# Side-chain requirements of a nanobody against a small-subunit ribosomal protein

The target is a protein of the small ribosomal subunit from a protostome animal, possibly represented here by a single domain.

Target sequence: MVRMNVLADALNAINNAEKRGKRQVLIRPASKVIVRFLTVMMKHGYIGEFEIVDDHRAGKIVVNLTGRLNKASVISPRLNIRLNDLEKYTNTLLPSRQFGYLILTTSAGIMDHEEARRKHLGGKILGFFF

The binder is a nanobody, with this starting sequence: EVQLVESGGRLVRTGGSLRLSCAASGFTSSINMMGWFRQAPGKEREVVAAIILALGLPWHADFVKGRFTISRDNAKNTVYLQMNSLKPEDTAVYYCAASSDFNLNSGEQYWGQGTQVTVSS

In silico complex, binder last:
């Protein structure tokens, strides 16, 4: 049983392009979840800028790669994370406290675990990158 | 290669309880997440519960929340599904699944052969 997951496919395409040393990767389709995930990655310098291309369909995203990304992964199904447990999850899923980010879906939107902590929000874990 | 063997499925009455087991063998050090799916006749396979093995962090689908509990025993490479307050709509073949990443719904995953659970009214 395999269900299509456009976020997982997008992150896998990025991981493969980074491993091959590519400078860009094309993501299809564009979705709000993918764009928000990429925005957090770009904000922290793990990827370069990306451009959303309107193809009068589901859209495309051209992502510039920096070579700094080791891995971006989806967690599915999306597990609930209490704010009090956040450190436990970062210790297990990320290589260190100073490198990498968990991405959460919260009532205030998709954000990294540092922003969620500052806003005192729990939520569901969507994935991580480092 | 990872092999998964489910056990514990049987016929039970409405309101009854049942515990399923899934033992993993082979190259199990690569497994990060395990869980249970079910498939009723004529329906798509659906995820019931999942657990991140290193954390013991469980997840349960809304339709079983409060009734089913997933747990693990890492020493035995085994996960369990405790099923309480069973309803006829819980009748299905239950499949154990394992993933080398954290995505049970796509990507690389291993499947057991399934165990039949039947809930009679």

Residues are numbered sequentially along each chain, without an antibody numbering scheme. The target site centres on a strand, V74 to S76, and the loop that follows, P77 to N80. Around these lie the helical residues K88, Y89, T92 and L93, the strand residue F128, and N5 and A8 near the amino terminus.

In the starting nanobody, CDR2 covers the loop and the helix bearing Y89, while CDR3 lies along the strand, its F102 and L104 forming backbone hydrogen bonds with target S76. All structures and binding effects described here are computational predictions, not measurements. Each trial modifies the baseline, the best design up to that point, and is compared with it.

## 1. F102L/N103P

With F102L/N103P in CDR3, the design ranks far lower, and the baseline stands. F102 originally rests against target I75, L93 and F128, and N103 against S76, whereas the variant cannot be placed reliably. Leucine offers less surface than an aromatic ring, and proline may distort the backbone that pairs with the strand. Either could be responsible.

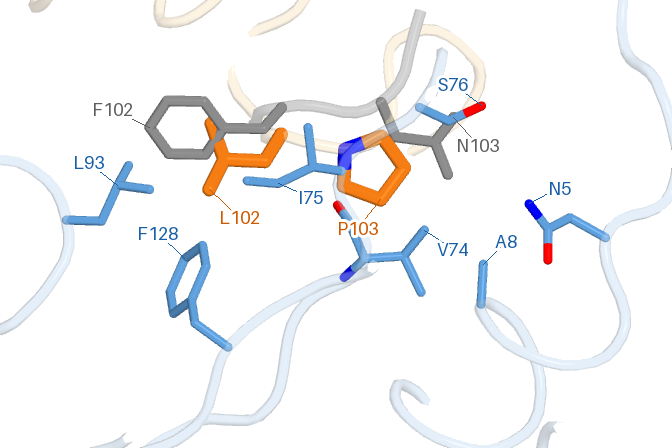
F102L/N103P laid onto the earlier design's pose, with old side chains in gray, new ones in orange, and target residues including I75, S76, L93 and F128 in blue. Each close-up shows one of several predicted models, with close polar atoms joined by dashes; only those that persist from model to model count as bonds in the text.

## 2. Q109W

Q109W gives a poorer predicted binder and is dropped. Neither side chain at this CDR3 position makes lasting contact with the target. Elsewhere, binder A50, L55 and N105 lose their respective interactions with target P77, K88 and S76, while L55 gains L93 and L104 gains P77. The effect appears indirect, and the contacts do not establish its cause.

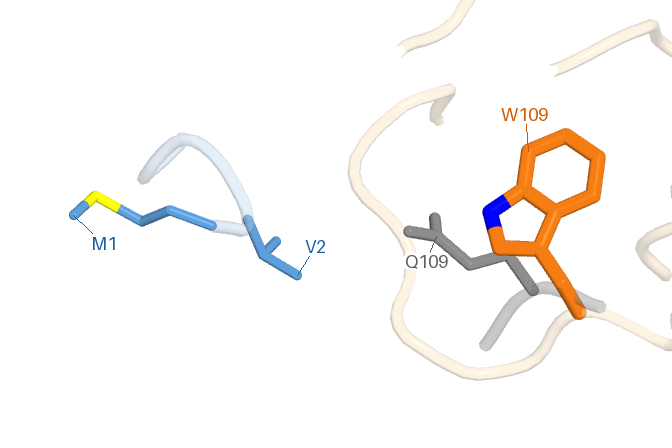
Q109W, shown with target M1 and V2.

## 3. L55Y/N105S

Under L55Y/N105S the modelled interface deteriorates, so neither substitution is kept. In CDR2, L55 lies against target K88, Y89 and T92, of which tyrosine retains only T92, and binder L57 parts from target L79. In CDR3, serine preserves the hydrogen bond from position 105 to target S76. The visible changes are in CDR2, but they need not be the source of the penalty.

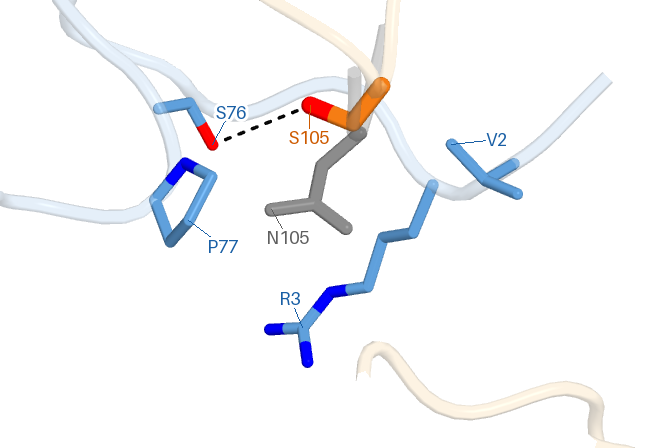
N105S, shown with target V2, R3, S76 and P77.

## 4. A54Y/L55Q

The CDR2 variant A54Y/L55Q is expected to be a weaker binder and is set aside. A54 only grazes target T92, and the much larger tyrosine finds no stable partner. Q55 touches and hydrogen-bonds to T92 but gives up K88 and Y89, while binder L57 again loses target L79. This trial alone cannot separate the two substitutions.

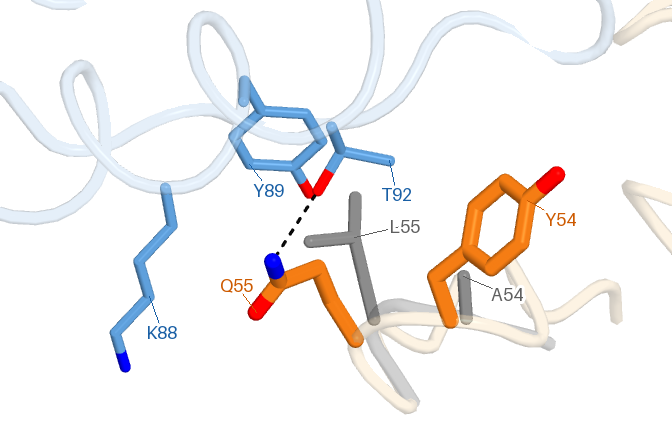
A54Y/L55Q, shown with target K88, Y89 and T92.

## 5. S29D/N103G

S29D/N103G ranks far lower and is discarded. In the baseline, S29 of CDR1 has no regular target contact and N103 lies against target S76; the variant has no dependable pose. Glycine might loosen the CDR3 backbone between the residues that pair with the strand, although an effect of the new charge at position 29 cannot be excluded.

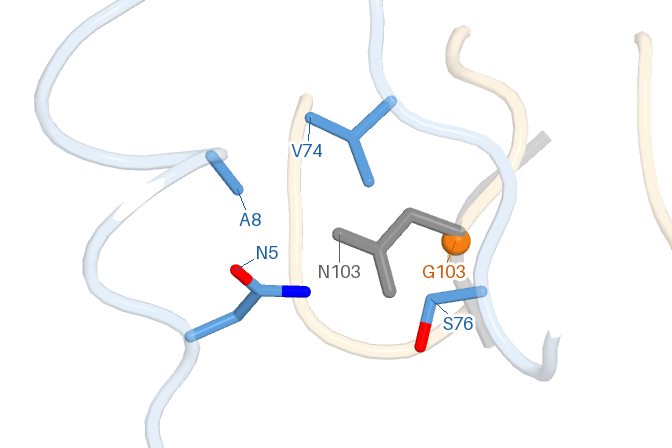
N103G, shown with target N5, A8, V74 and S76.

## 6. L55Q

L55Q alone leaves the ranking essentially unchanged, and the baseline keeps leucine. Glutamine stays against target T92 but loses K88 and Y89; binder L57 leaves target L79, and L104 gains P77. These CDR2 losses thus appear tolerable and are an insufficient explanation of trials 3 and 4. The comparison also implicates A54Y in trial 4, at least alongside Q55.

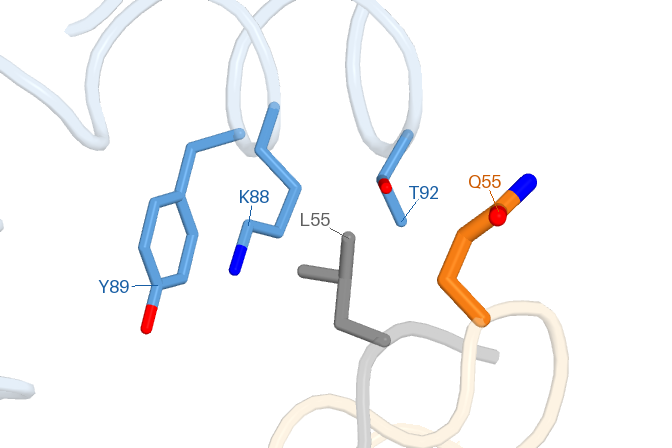
L55Q, shown with target K88, Y89 and T92.

## 7. S29P/L57K

S29P/L57K is a better predicted binder and becomes the baseline. In CDR2, L57 touches target L79 and Y89. Lysine gives up Y89, keeps L79 and adds a hydrogen bond to the backbone of N80. Its aliphatic stem and terminal amine plausibly suit a place where a hydrophobic side chain adjoins accessible backbone. Position 29 still makes no steady contact, though this pairing leaves its contribution open.

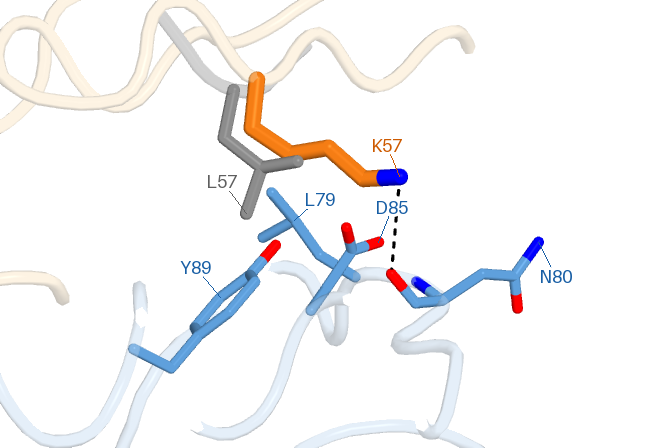
L57K, shown with target L79, N80, D85 and Y89.

## 8. F102T

After F102T, the design is expected to be a much weaker binder, and phenylalanine stays. The ring spans target I75, L93 and F128, but with threonine no credible complex emerges. A short, polar, branched side chain probably cannot cover this hydrophobic patch. As a single substitution, it points to position 102 as an anchor.

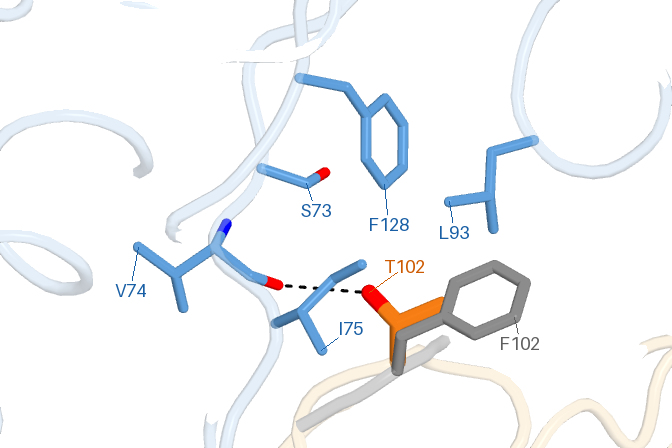
F102T, shown with target S73, V74, I75, L93 and F128.

## 9. N105G

N105G ranks about level with the baseline and is not adopted. The hydrogen bond to target S76 disappears, and glycine merely brushes target V2 and R3. That bond seems to contribute little, as is common for polar groups that can bond equally well to water.

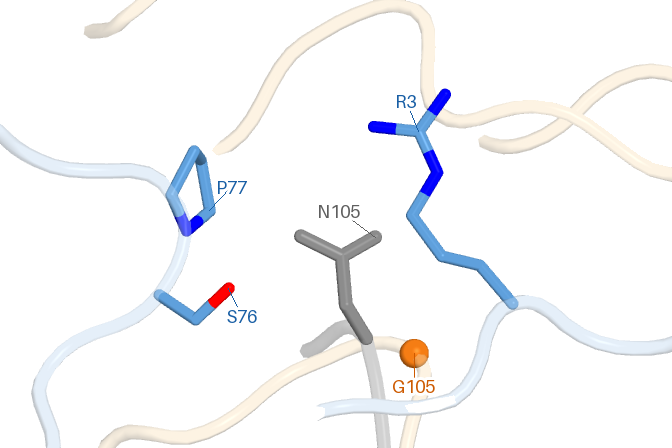
N105G, shown with target R3, S76 and P77.

## 10. L55Y/W59Q

L55Y/W59Q yields a far poorer predicted binder and is rejected. In the baseline, L55 meets target K88, Y89 and T92, and W59 lies on P77; the variant's placement is uncertain. Aromatic rings pack well against proline, so losing tryptophan is a plausible cause. However, L55Y also features in the lower-ranked trial 3, and neither substitution is tested alone.

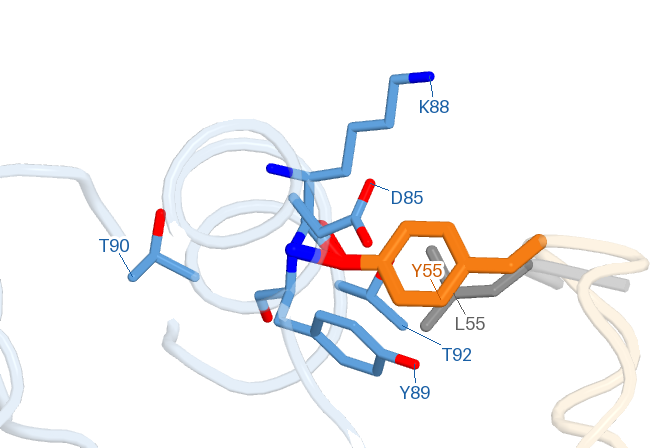
L55Y, shown with target D85, K88, Y89, T90 and T92.

## 11. F102Y

With F102Y the modelled interface improves, and the substitution is carried forward. Tyrosine preserves the packing against target I75, L93 and F128 and the backbone hydrogen bond to S76. Elsewhere, binder K57 gains a salt bridge with target D85. The retained ring presumably explains why tyrosine fits, but its hydroxyl has no identified partner, so the local contacts do not account for the gain.

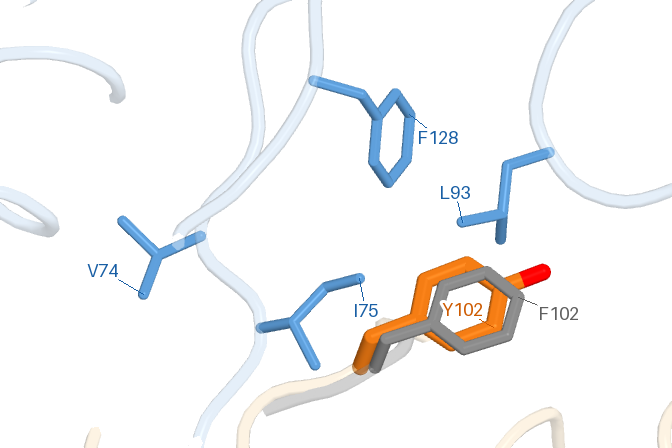
F102Y, shown with target V74, I75, L93 and F128.

## 12. I52L/N105L

I52L/N105L ranks higher, and both substitutions enter the baseline. In CDR2, L52 keeps isoleucine's contact with target L79 and also reaches Y89. In CDR3, L105 trades the hydrogen bond to target S76 for packing against S76 and P77. Binder N103 gains target V74, and K57 exchanges its D85 salt bridge for the N80 backbone hydrogen bond. Broader nonpolar coverage may underlie the gain, but it cannot be assigned to either leucine.

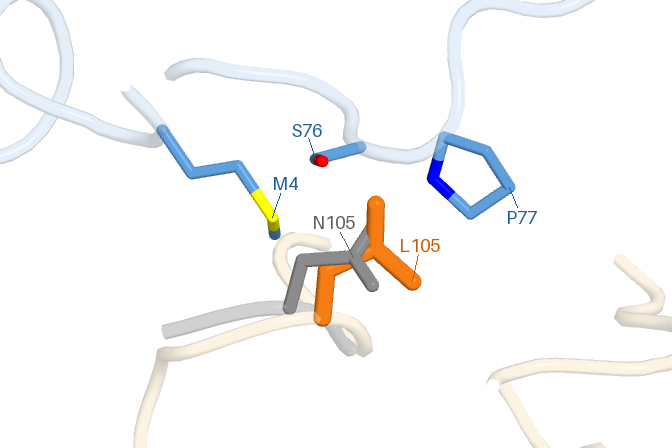
N105L, shown with target M4, S76 and P77.

## 13. A50F/Y102F

With A50F/Y102F the modelled interface deteriorates sharply, and the baseline is retained. In CDR2, F50 adds target L79 to alanine's contact with P77, while binder L52 loses Y89. F102 makes the same contacts as tyrosine. Reversing trial 11 probably costs something, and the size of the drop suggests that a bulky residue 50 also crowds its neighbours, though that effect is not isolated.

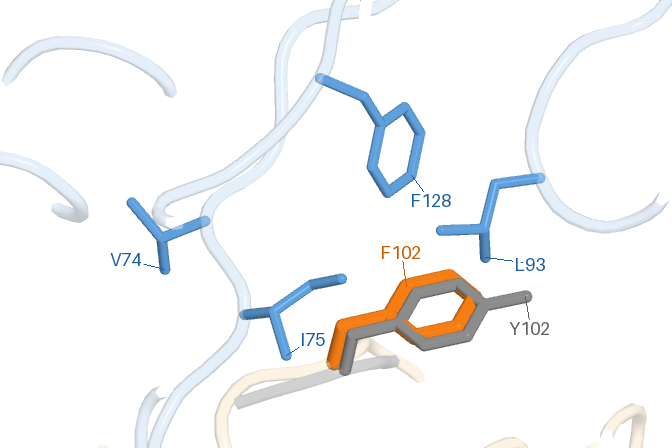
Y102F, shown with target V74, I75, L93 and F128.

## 14. W59F/S106Q

W59F/S106Q is expected to be a weaker binder and is not kept. W59 here spans target P77 and L79, whereas phenylalanine reaches only P77. In CDR3, Q106 lies against target M4 and N5, where serine only skims N5. Binder K57 gains packing with N80, but L52 loses Y89 and L55 loses K88. Reduced CDR2 coverage may outweigh the added peripheral contacts, with each substitution's share unresolved.

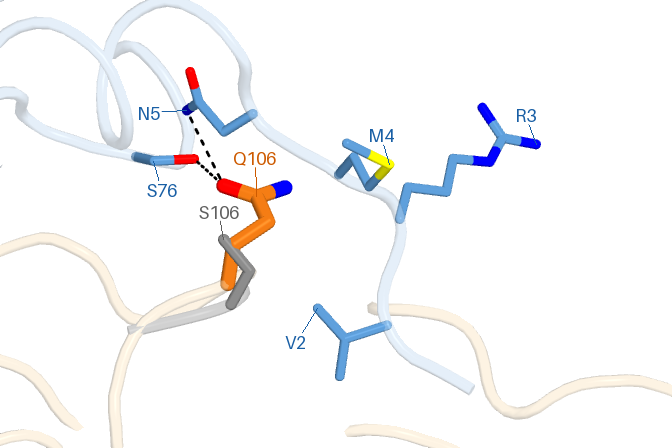
S106Q, shown with target V2, R3, M4, N5 and S76.

## 15. L52V/N103S

L52V/N103S ranks lower, leaving the baseline in place. Valine keeps target L79 but falls short of Y89, and S103 makes only glancing contact with V74 and S76, where asparagine rests on V74. Binder W59 loses target L79, while binder M33 gains S76. Both side chains become shorter, so looser packing at either position could explain the result.

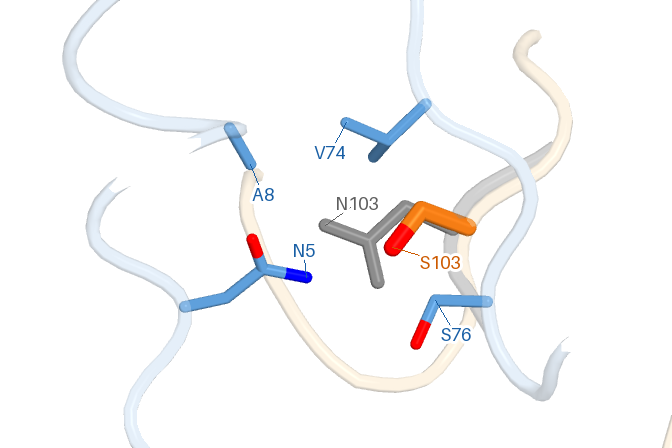
N103S, shown with target N5, A8, V74 and S76.

## 16. P29S

P29S makes no appreciable difference to the ranking, and proline remains. Neither residue at this CDR1 position engages the target consistently. Since restoring the original serine is neutral, the gain in trial 7 most likely comes from L57K.

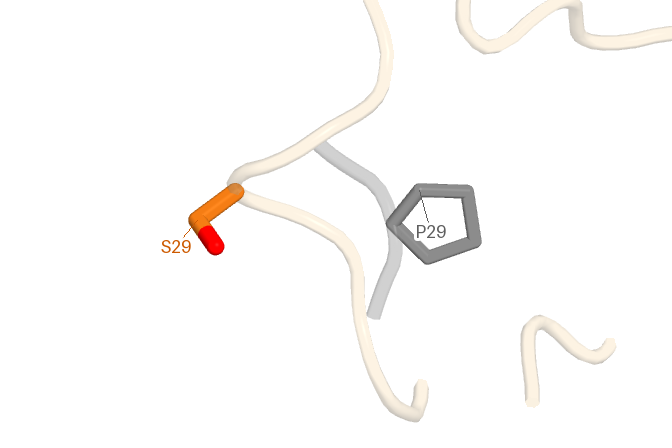
P29S, with the old binder laid onto the new pose and no target residue near enough to be drawn.

## The resulting design and what the target wants

The best design overall is that of trial 12, carrying S29P/I52L/L57K/F102Y/N105L. It ranks far higher than the start, and its interface is predicted with confidence.

Final sequence: EVQLVESGGRLVRTGGSLRLSCAASGFTPSINMMGWFRQAPGKEREVVAAILLALGKPWHADFVKGRFTISRDNAKNTVYLQMNSLKPEDTAVYYCAASSDYNLLSGEQYWGQGTQVTVSS

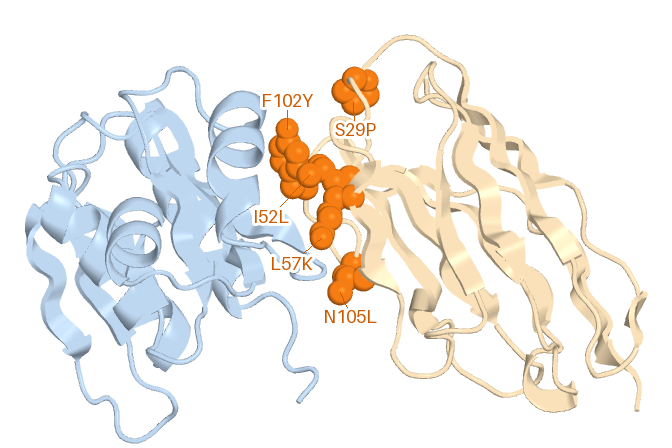
The whole final complex, with the target in pale blue, the binder in pale orange and the side chains that differ from the start as orange spheres.

The predictions favor a CDR3 that pairs with target S76 through the backbone of positions 102 and 104 and sets an aromatic residue 102, preferably tyrosine, against target I75, L93 and F128. Asparagine is the safest choice at 103, since every variant replacing it ranks lower, although each carries a second substitution. Position 105 does not appear to need its hydrogen bond and accommodates leucine against target S76 and P77.

In CDR2, the favored arrangement has a small residue 50 and tryptophan at 59 over target P77, leucine at 52 bridging L79 and Y89, and lysine at 57, which combines packing on L79 with a polar contact to N80 or D85. Position 55 accepts leucine or glutamine, and in CDR1 proline and serine serve equally at 29.

The clearest thing to avoid is a small polar residue at 102, and tryptophan at 109 is also disfavored on its own. Paired substitutions argue more tentatively against leucine at 102, proline or glycine at 103, large aromatics at 50, 54 or 55, and smaller side chains at 52 or 59.